The target is dihydroneopterin aldolase from Pseudomonadota: MVEYTILLEGLEVTIGLGIHDHERATPQRVAVSVWLTCAYDAVPADLIEAVVDYDYLRAGIRALAATRHIELQETLCEEVARLALAADPRVRSVKVRSMKLDVYPDARVGCEVERMRD

The starting binder is an antibody Fv: VH: QVQLQQSGPRLVRPSQTLSLTCAISGDSVTNKDVFWSWIRQSPSRGLEWLGRTYYGGVWINDYAVSVKSRITVNPDTSRNQFTLQLNSVTPEDTALYYCARDAFLNEDTTRTAIDYWGQGTLVTVSS VL: QSALTQPASVSGSPGQSITISCTGTSSDFVDMDGVNWYQQHPDKAPKVLLYEVSKRFSGVSSRFSGSKSGNTASLTISGLQAEDQADYHCSSLSFYLGIVFGGGTKLTVL

Structure prediction before any mutation:
């Protein structure tokens, strides 16, 4: 068995996110990063279908951002992790990081979660 | 070409469930680039979005606040269709109902627009 | 609830230009660049004209243009023609309400 990490790093979305009054009043930029640990039985052939396709993950994150205000970054990270694990069985585990880009001029605030397939 | 064909009853009694079906041809209900939406139109409220569903490895539902407690949008992948269920209807739910394709027309953004509409179904809620 | 505000009606003569406004609060627009415009002829479903404020959908005449300023989006129809007589609706993604539409504007070509 061989493992590869596939990255979708720094996907920026404009989303209603957060519990504070100013966060509920205006959208903010959020960068979402996802690390997929993919397990294969052997080194994959040089064919597109032999590896995990990250396009559905980008699409799913964009769809979440298009839907609604989310109260907590933890909730956003959990939803993204659920999408990633559900979409391809070769994904063994996922790490998700959500970073608010507009909260402070001198710092970023975020949440990170890691989830494993059973 | 994408076509959306609606079906369902035109008369529903108060307190019952309104149920409409939208059959999709030329696209898939699991298309990762689109939401599948229900919208209604009445003289008093104009166009009113009700809800939408999306498949991206799991189903994501997004419902309008005004109907959130009463609405379900159900995909059916085997029939390539999606349904609207609206519970406990009143005469104020009388409207022209549309199903629609709500697509990411620009892949660089998370913005969507409705590019295909069904033919519309006028549903009257009356005793 | 905060619906997007459009004028109830506008009119113009053939060849003239008209503008239809769509105004909301800041919470009516998750992204001010996400405003869409739909045209609806009598007894027909709406059709998309513009998306992302100013981008014309495939097959839409260049006589239709869009702009934004502050919390207002505008649809401009130049070279007005009889076939432009229709209802026009704006839409946006609201922070709290989901997708919202304007009240609609009936355009009459005189």
């Amino acid at each position: 068995m061989v493992e590869y990490t596939i990255l979708l790093e720094g996907l920026e979305v404009t989303i209603g996110l957060g519990i504070h009054d100013h966060e509920r009043a205006t959208p903010q930029r959020v960068a979402v990063s996802v690390w997929l640990t993919c397990a294969y039985d052997a080194v994959p052939a040089d064919l597109i279908e032999a590896v995990v396709d990250y396009d559905y993950l980008r699409a799913g994150i964009r769809a979440l951002a298009a839907t609604r205000h989310i109260e907590l970054q933890e909730t956003l990270c959990e939803e993204v992790a659920r999408l990633a694990l559900a979409a391809d069985p070769r994904v063994r585990s996922v790490k998700v990081r959500s970073m608010k880009l507009d909260v402070y001029p001198d710092a970023r605030v975020g949440c990170e979660v890691e989830r494993m397939r059973d | 070409q994408v076509q959306l064909q609606q079906s369902g009853p035109r008369l529903v009694r108060p307190s019952q469930t309104l149920s409409l079906t939208c059959a999709i041809s030329g696209d898939s209900v699991t298309n990762k680039d689109v939401f599948w939406s229900w919208i209604r139109q009445s003289p008093s409220r104009g166009l009113e979005w009700l809800g939408r569903t999306y498949y991206g490895g799991v189903w994501i539902n997004d419902y309008a606040v005004s109907v959130k407690s009463r609405i379900t949008v159900n995909p059916d992948t085997s029939r390539n269709q999606f349904t609207l269920q609206l519970n406990s209807v009143t005469p104020e739910d009388t409207a022209l109902y549309y199903c629609a394709r709500d697509a990411f027309l620009n892949e660089d953004t998370t913005r969507t627009a409705i590019d295909y509409w069904g033919q519309g179904t006028l549903v009257t809620v009356s005793s | 609830q905060s619906a997007l505000t459009q004028p109830a009606s506008v009119s113009g003569s053939p060849g003239q230009s008209i503008t239809i406004s769509c105004t909301g609060t800041s919470s009516d627009f998750v992204d001010m660049d996400g405003v869409n415009w739909y045209q609806q002829h009598p007894d027909k479903a709406p059709k998309v004209l513009l998306y992302e404020v100013s981008k014309r959908f495939s097959g839409v005449s260049s006589r239709f243009s869009g702009s934004k300023s502050g919390n207002t989006a505008s649809l401009t129809i130049s070279g007005l023609q009889a076939e432009d007589q229709a209802d026009y609706h704006c839409s946006s993604l609201s922070f709290y309400l989901g997708i919202v539409f304007g009240g609609g504007t009936k355009l009459t070509v005189l």

The site centers on a target helix bearing A59, R62, A63, A66 and T67. The heavy chain (HC) covers this helix and reaches target V13 on a nearby strand, while the light chain (LC) lies mainly against target R24 through P27. Binder residues are marked HC or LC, unmarked residues are the target's, and numbering is sequential along each chain. All structures and outcomes here come from computation, not measurement.

Where does a variant with HC Y54T and HC D108S stand against the starting design in predicted binding?

Result: Ahead, so it becomes the parent, the design we build on until another beats it. HC Y54 hydrogen bonds to the A59 backbone and rests on A63, whereas threonine only grazes A63. HC D108 brushes R62, and serine makes no lasting contact. These losses don't explain the gain, and neither mutation can take the credit alone.

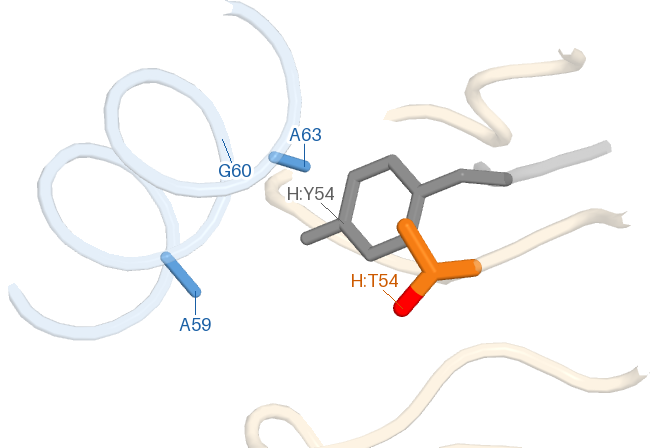
HC Y54T with target A59, G60 and A63, showing the old side chain in gray, the new in orange and target residues in blue. Each close-up shows one of several predicted models, with close polar atoms joined by dashes; the text follows the consensus of the predictions, so the two can differ.

Does HC G56M raise predicted binding?

Result: It doesn't; it lowers it, and the parent stays. Glycine lightly touches Y56, A59, G60 and L83, while methionine presses on A59, G60 and A63. A long side chain may crowd this close approach to the helix.

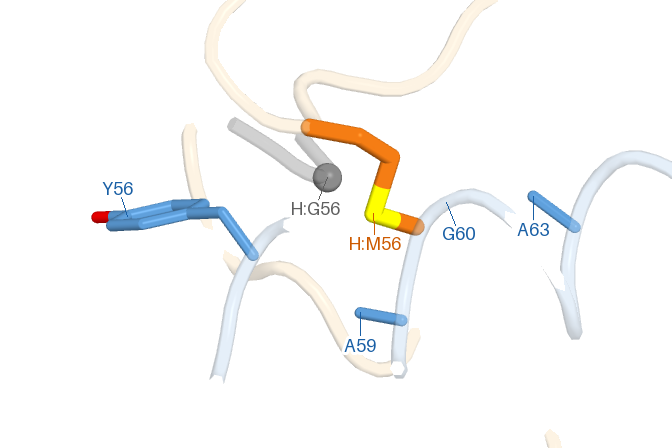
HC G56M with target Y56, A59, G60 and A63.

Is the HC I60Y variant modelled as a stronger or weaker binder than the parent?

Result: Weaker. Isoleucine sits against target G60, and tyrosine adds A63 and L83, but HC V58 loses its hold on A86. The larger ring may displace its own loop, so we keep isoleucine.

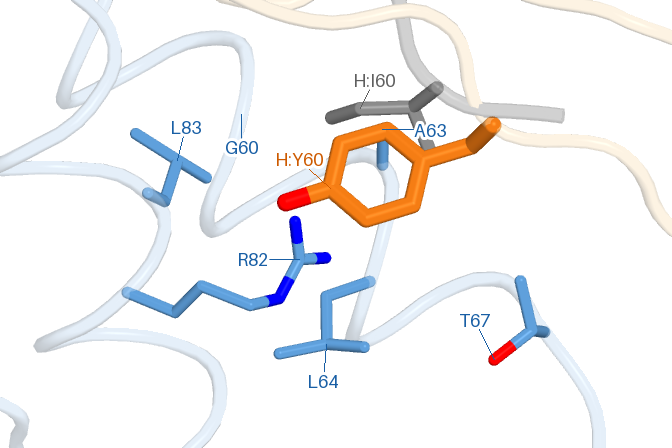
HC I60Y with target G60, A63, L64, T67, R82 and L83.

Do HC F35E and HC T109Q together push the expected affinity up or down?

Result: Far down. In the parent, HC F35 covers A63, A66 and T67, and the HC T109 backbone hydrogen bonds to R62. The variant cannot be placed reliably on the target. Burying a charge against two alanines is a plausible cost, though the glutamine may contribute.

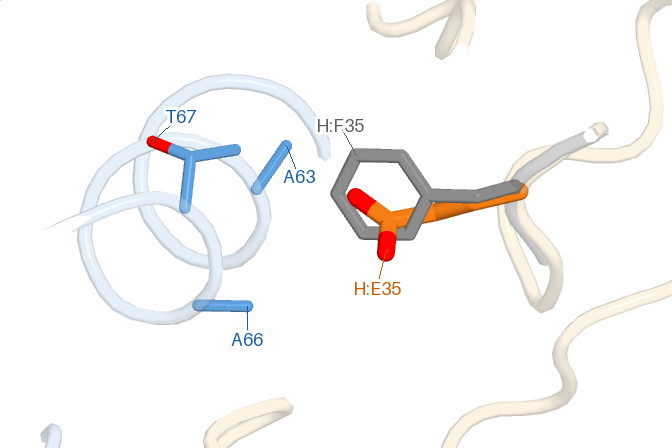
HC F35E, laid onto the parent's pose, with target A63, A66 and T67.

Does a variant with HC G56L and HC T110D gain or lose predicted affinity?

Result: It loses a great deal, and its binding pose is uncertain. HC T110 nestles against V13, R62 and A65 and hydrogen bonds to the T14 backbone. Aspartate lacks threonine's methyl and hydroxyl, while leucine adds bulk where glycine skims the helix. Either could be responsible.

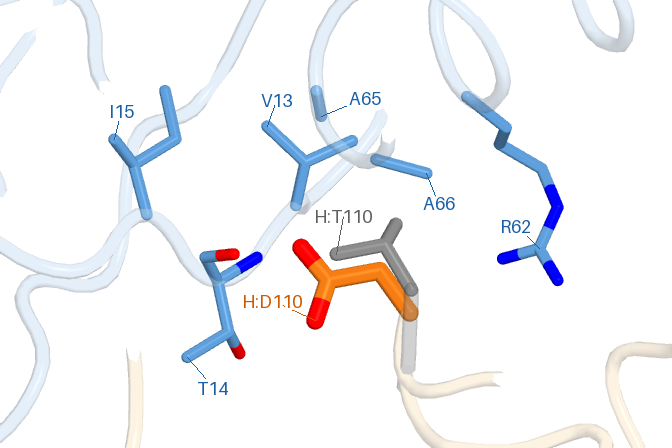
HC T110D, laid onto the parent's pose, with target V13, T14, I15, R62, A65 and A66.

Are HC T110F and LC S26R bad news for modelled binding?

Result: Yes, very bad news, and again no trustworthy pose emerges. LC S26 has no regular target partner, so suspicion falls on HC 110, where a ring may not fit threonine's niche. The pair cannot prove that.

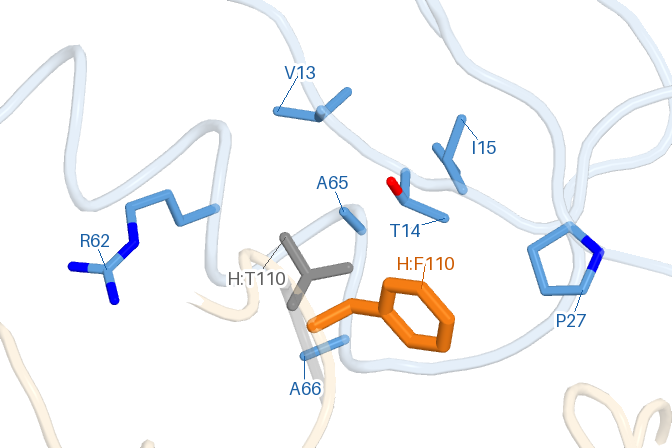
HC T110F with target V13, T14, I15, P27, R62, A65 and A66.

Where do HC T112L and LC F29R leave predicted binding relative to the parent?

Result: Level, so neither is kept. Leucine firms up a faint contact with A66. Arginine, replacing an unengaged phenylalanine, leans on R24 and forms a salt bridge with D21 and a hydrogen bond to its backbone. The backbones of HC E107 and HC T109 lose their bonds to R62, perhaps offsetting those gains.

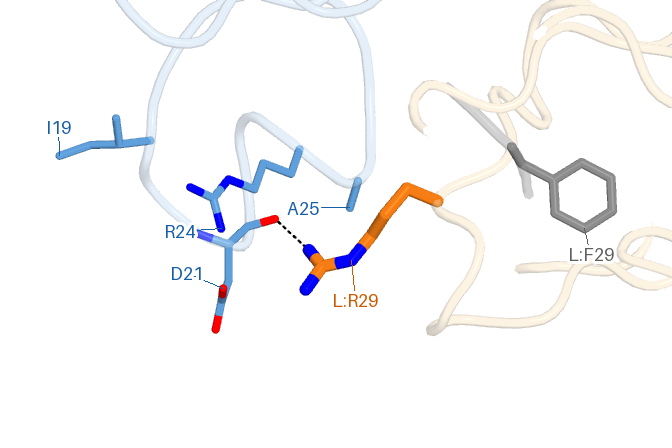
LC F29R with target I19, D21, R24 and A25.

Does HC G56L alone raise computed binding?

Result: It doesn't; it lowers it sharply. Leucine presses on A59 and G60, which glycine only brushes, and HC I60 comes away from target G60. As with methionine, crowding seems likely. Leucine alone could thus account for the earlier loss alongside HC T110D, leaving the aspartate's own effect unknown.

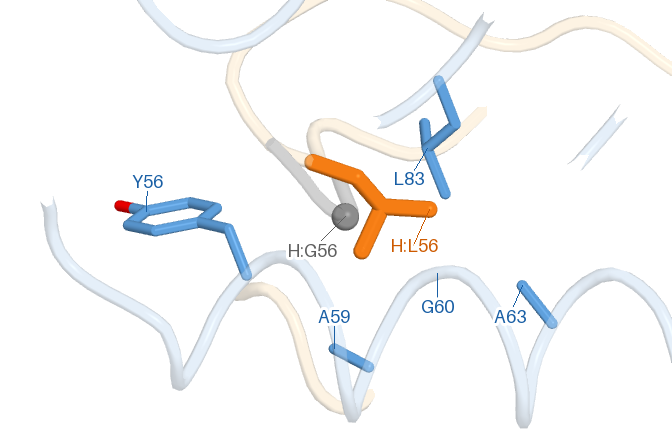
HC G56L with target Y56, A59, G60, A63 and L83.

Should we expect the HC E107Q variant to bind more strongly or more weakly?

Result: Neither; it is predicted to be about on par, and the parent stays. The backbone hydrogen bond to R62 persists and another forms to R58. Such bonds need no particular side chain, which may be why removing the charge matters little.

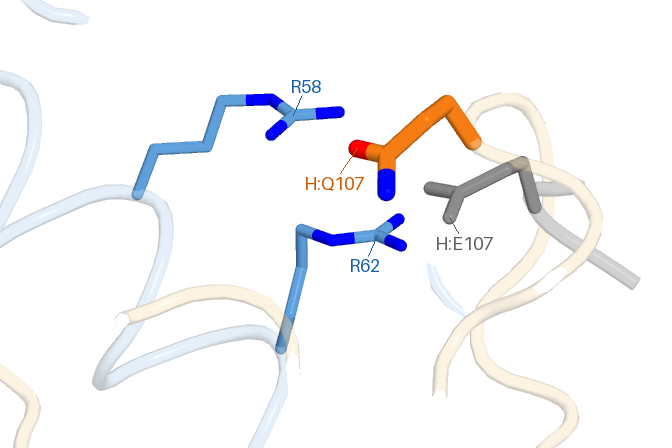
HC E107Q with target R58 and R62.

Which way do HC I60V and HC F104D push the predicted affinity?

Result: Steeply down, with no dependable pose. In the parent, HC I60 meets target G60 and HC F104 lies across R62 and A66. Aspartate might seem a natural partner for arginine, but it gives up the ring's broad surface, while valine shortens the other contact. Their shares of the loss cannot be separated.

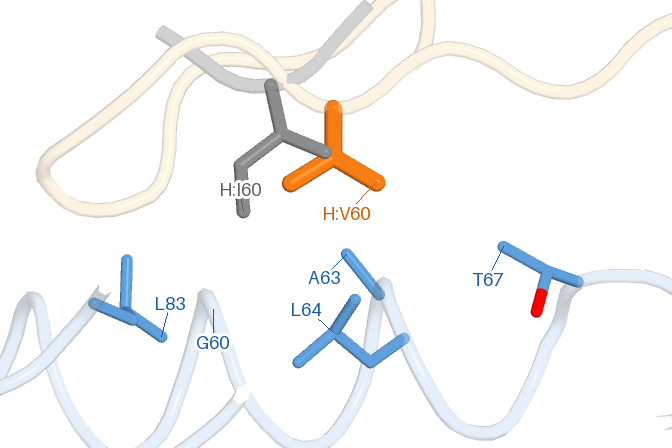
HC I60V with target G60, A63, L64, T67 and L83.

Does the LC F29P variant lose or gain modelled affinity?

Result: It gains, and becomes the parent. Phenylalanine has no stable contact, and proline only skims R24 and A25. Elsewhere, LC F95 forms a backbone-to-backbone hydrogen bond with H69 and LC Y96 settles against that histidine, although two HC backbone bonds to R62 disappear. Proline's rigidity may help seat the neighboring loop.

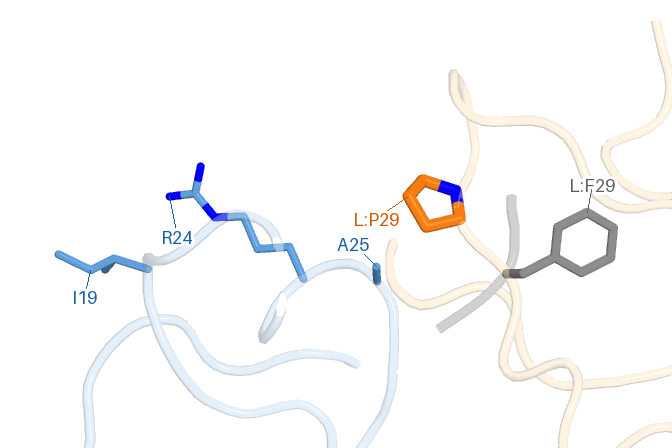
LC F29P with target I19, R24 and A25.

Is LC F95G bad news for predicted binding?

Result: No, it's good news, and we carry it forward. The ring's contacts with R24, A25, T26, P27 and H69 vanish, but the backbone bond to H69 survives. LC P29 now rests on A25, and LC Y96 gains a hydrogen bond to R24. Removing bulk may let these neighbors fit better.

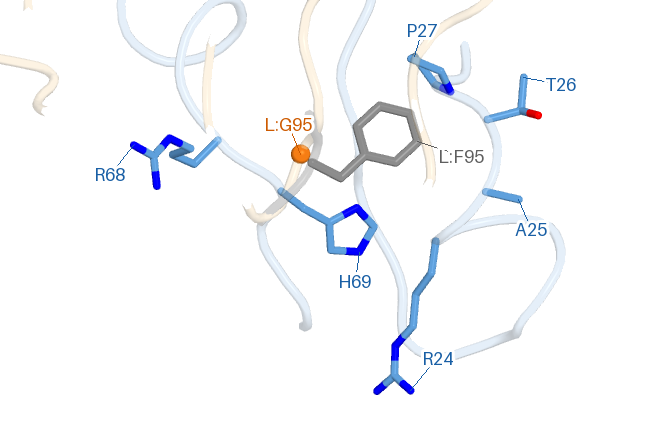
LC F95G with target R24, A25, T26, P27, R68 and H69.

Where does the LC L97W variant stand against this new parent in computed binding?

Result: Behind it. Leucine just reaches R68, whereas tryptophan finds no lasting partner. LC Y96 also loses its packing against H69 and its hydrogen bond to E71, suggesting that the large ring unsettles the loop.

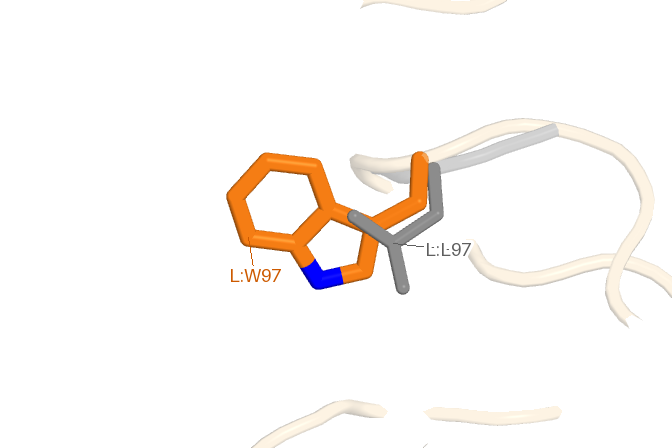
LC L97W, with no target residue near enough to draw.

Do HC F104L and HC R111N raise predicted binding?

Result: They don't; they lower it greatly. Leucine only grazes R62 and A66, which the ring covers, and asparagine loses arginine's light touch on T14. A new salt bridge from HC D33 to R62 does not compensate. Lost aromatic packing is the likelier cause, though HC F104 is not changed alone.

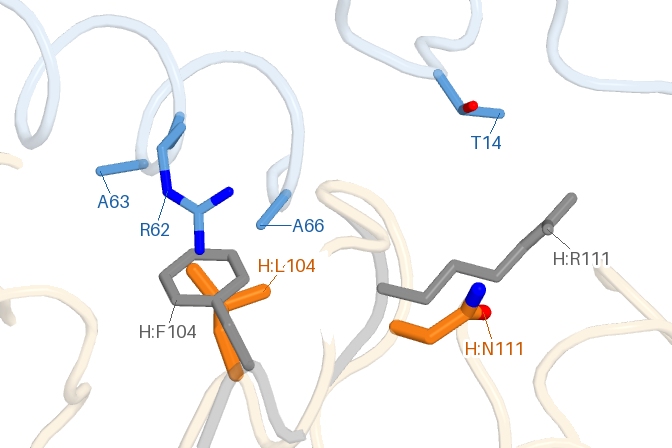
HC F104L and HC R111N with target T14, R62, A63 and A66.

Is a variant with HC F35I and LC L93Q predicted to be stronger or weaker?

Result: Weaker. Of the ring's contacts with A63, A66 and T67, isoleucine retains just a trace at A66. Glutamine trades leucine's packing against T67 for hydrogen bonds to the A66 and T67 backbones. The polar gains apparently fail to repay the nonpolar losses.

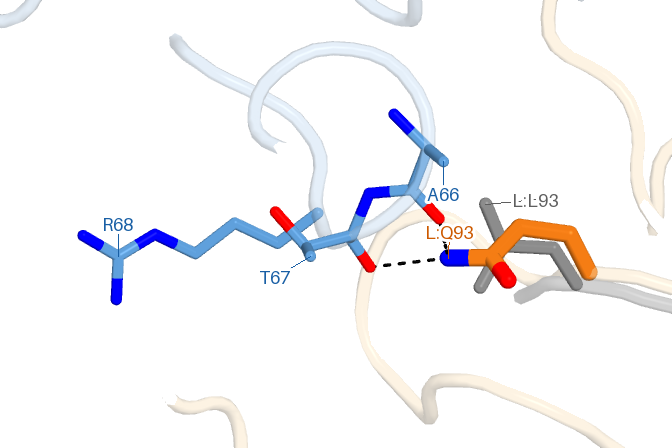
LC L93Q with target A66, T67 and R68.

Does HC G56V push the expected affinity up or down?

Result: Neither direction, it seems, so glycine stays. Valine turns light touches on A59 and G60 into packing, much as leucine does in an earlier parent. The contacts hardly distinguish the two, but valine's shorter reach may spare it the crowding.

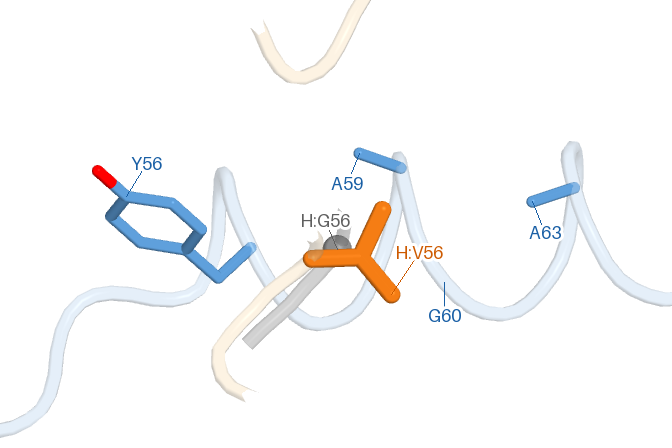
HC G56V with target Y56, A59, G60 and A63.

The best design carries HC Y54T, HC D108S, LC F29P and LC F95G. Its interface is modelled with confidence, and it is predicted to bind far better than the start: VH: QVQLQQSGPRLVRPSQTLSLTCAISGDSVTNKDVFWSWIRQSPSRGLEWLGRTTYGGVWINDYAVSVKSRITVNPDTSRNQFTLQLNSVTPEDTALYYCARDAFLNESTTRTAIDYWGQGTLVTVSS VL: QSALTQPASVSGSPGQSITISCTGTSSDPVDMDGVNWYQQHPDKAPKVLLYEVSKRFSGVSSRFSGSKSGNTASLTISGLQAEDQADYHCSSLSGYLGIVFGGGTKLTVL

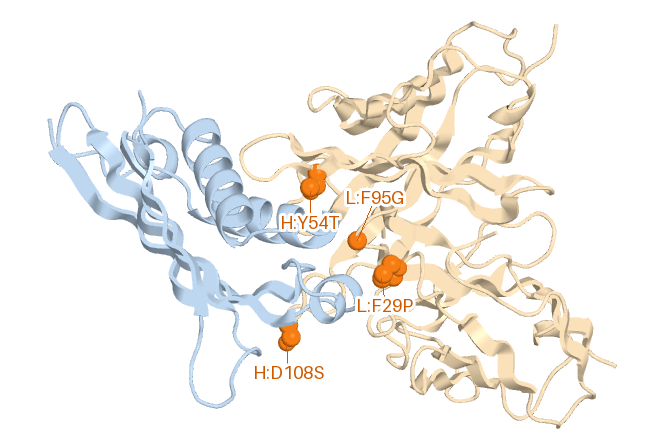
The final complex, with the target pale blue, the binder pale orange and side chains that differ from the start as orange spheres.

What, then, does this target want? The predictions favor aromatic rings at HC 35 and HC 104, lying on the alanine-rich helix around A66, and a compact threonine at HC 110, bridging that helix and the V13–T14 strand. The evidence for all three comes from paired mutations. They also favor glycine or the short valine at HC 56, isoleucine over tyrosine at HC 60, and the small polar pair HC T54 and HC S108.

On the light chain, they favor proline at LC 29 and glycine at LC 95, with the glycine backbone bonded to H69 and LC Y96 engaging R24, H69 and E71. They argue against longer side chains at HC 56, tryptophan at LC 97, and combinations that swap the helix-facing rings for acidic or smaller residues. Across these models, an added contact is worth little unless its neighbors still fit.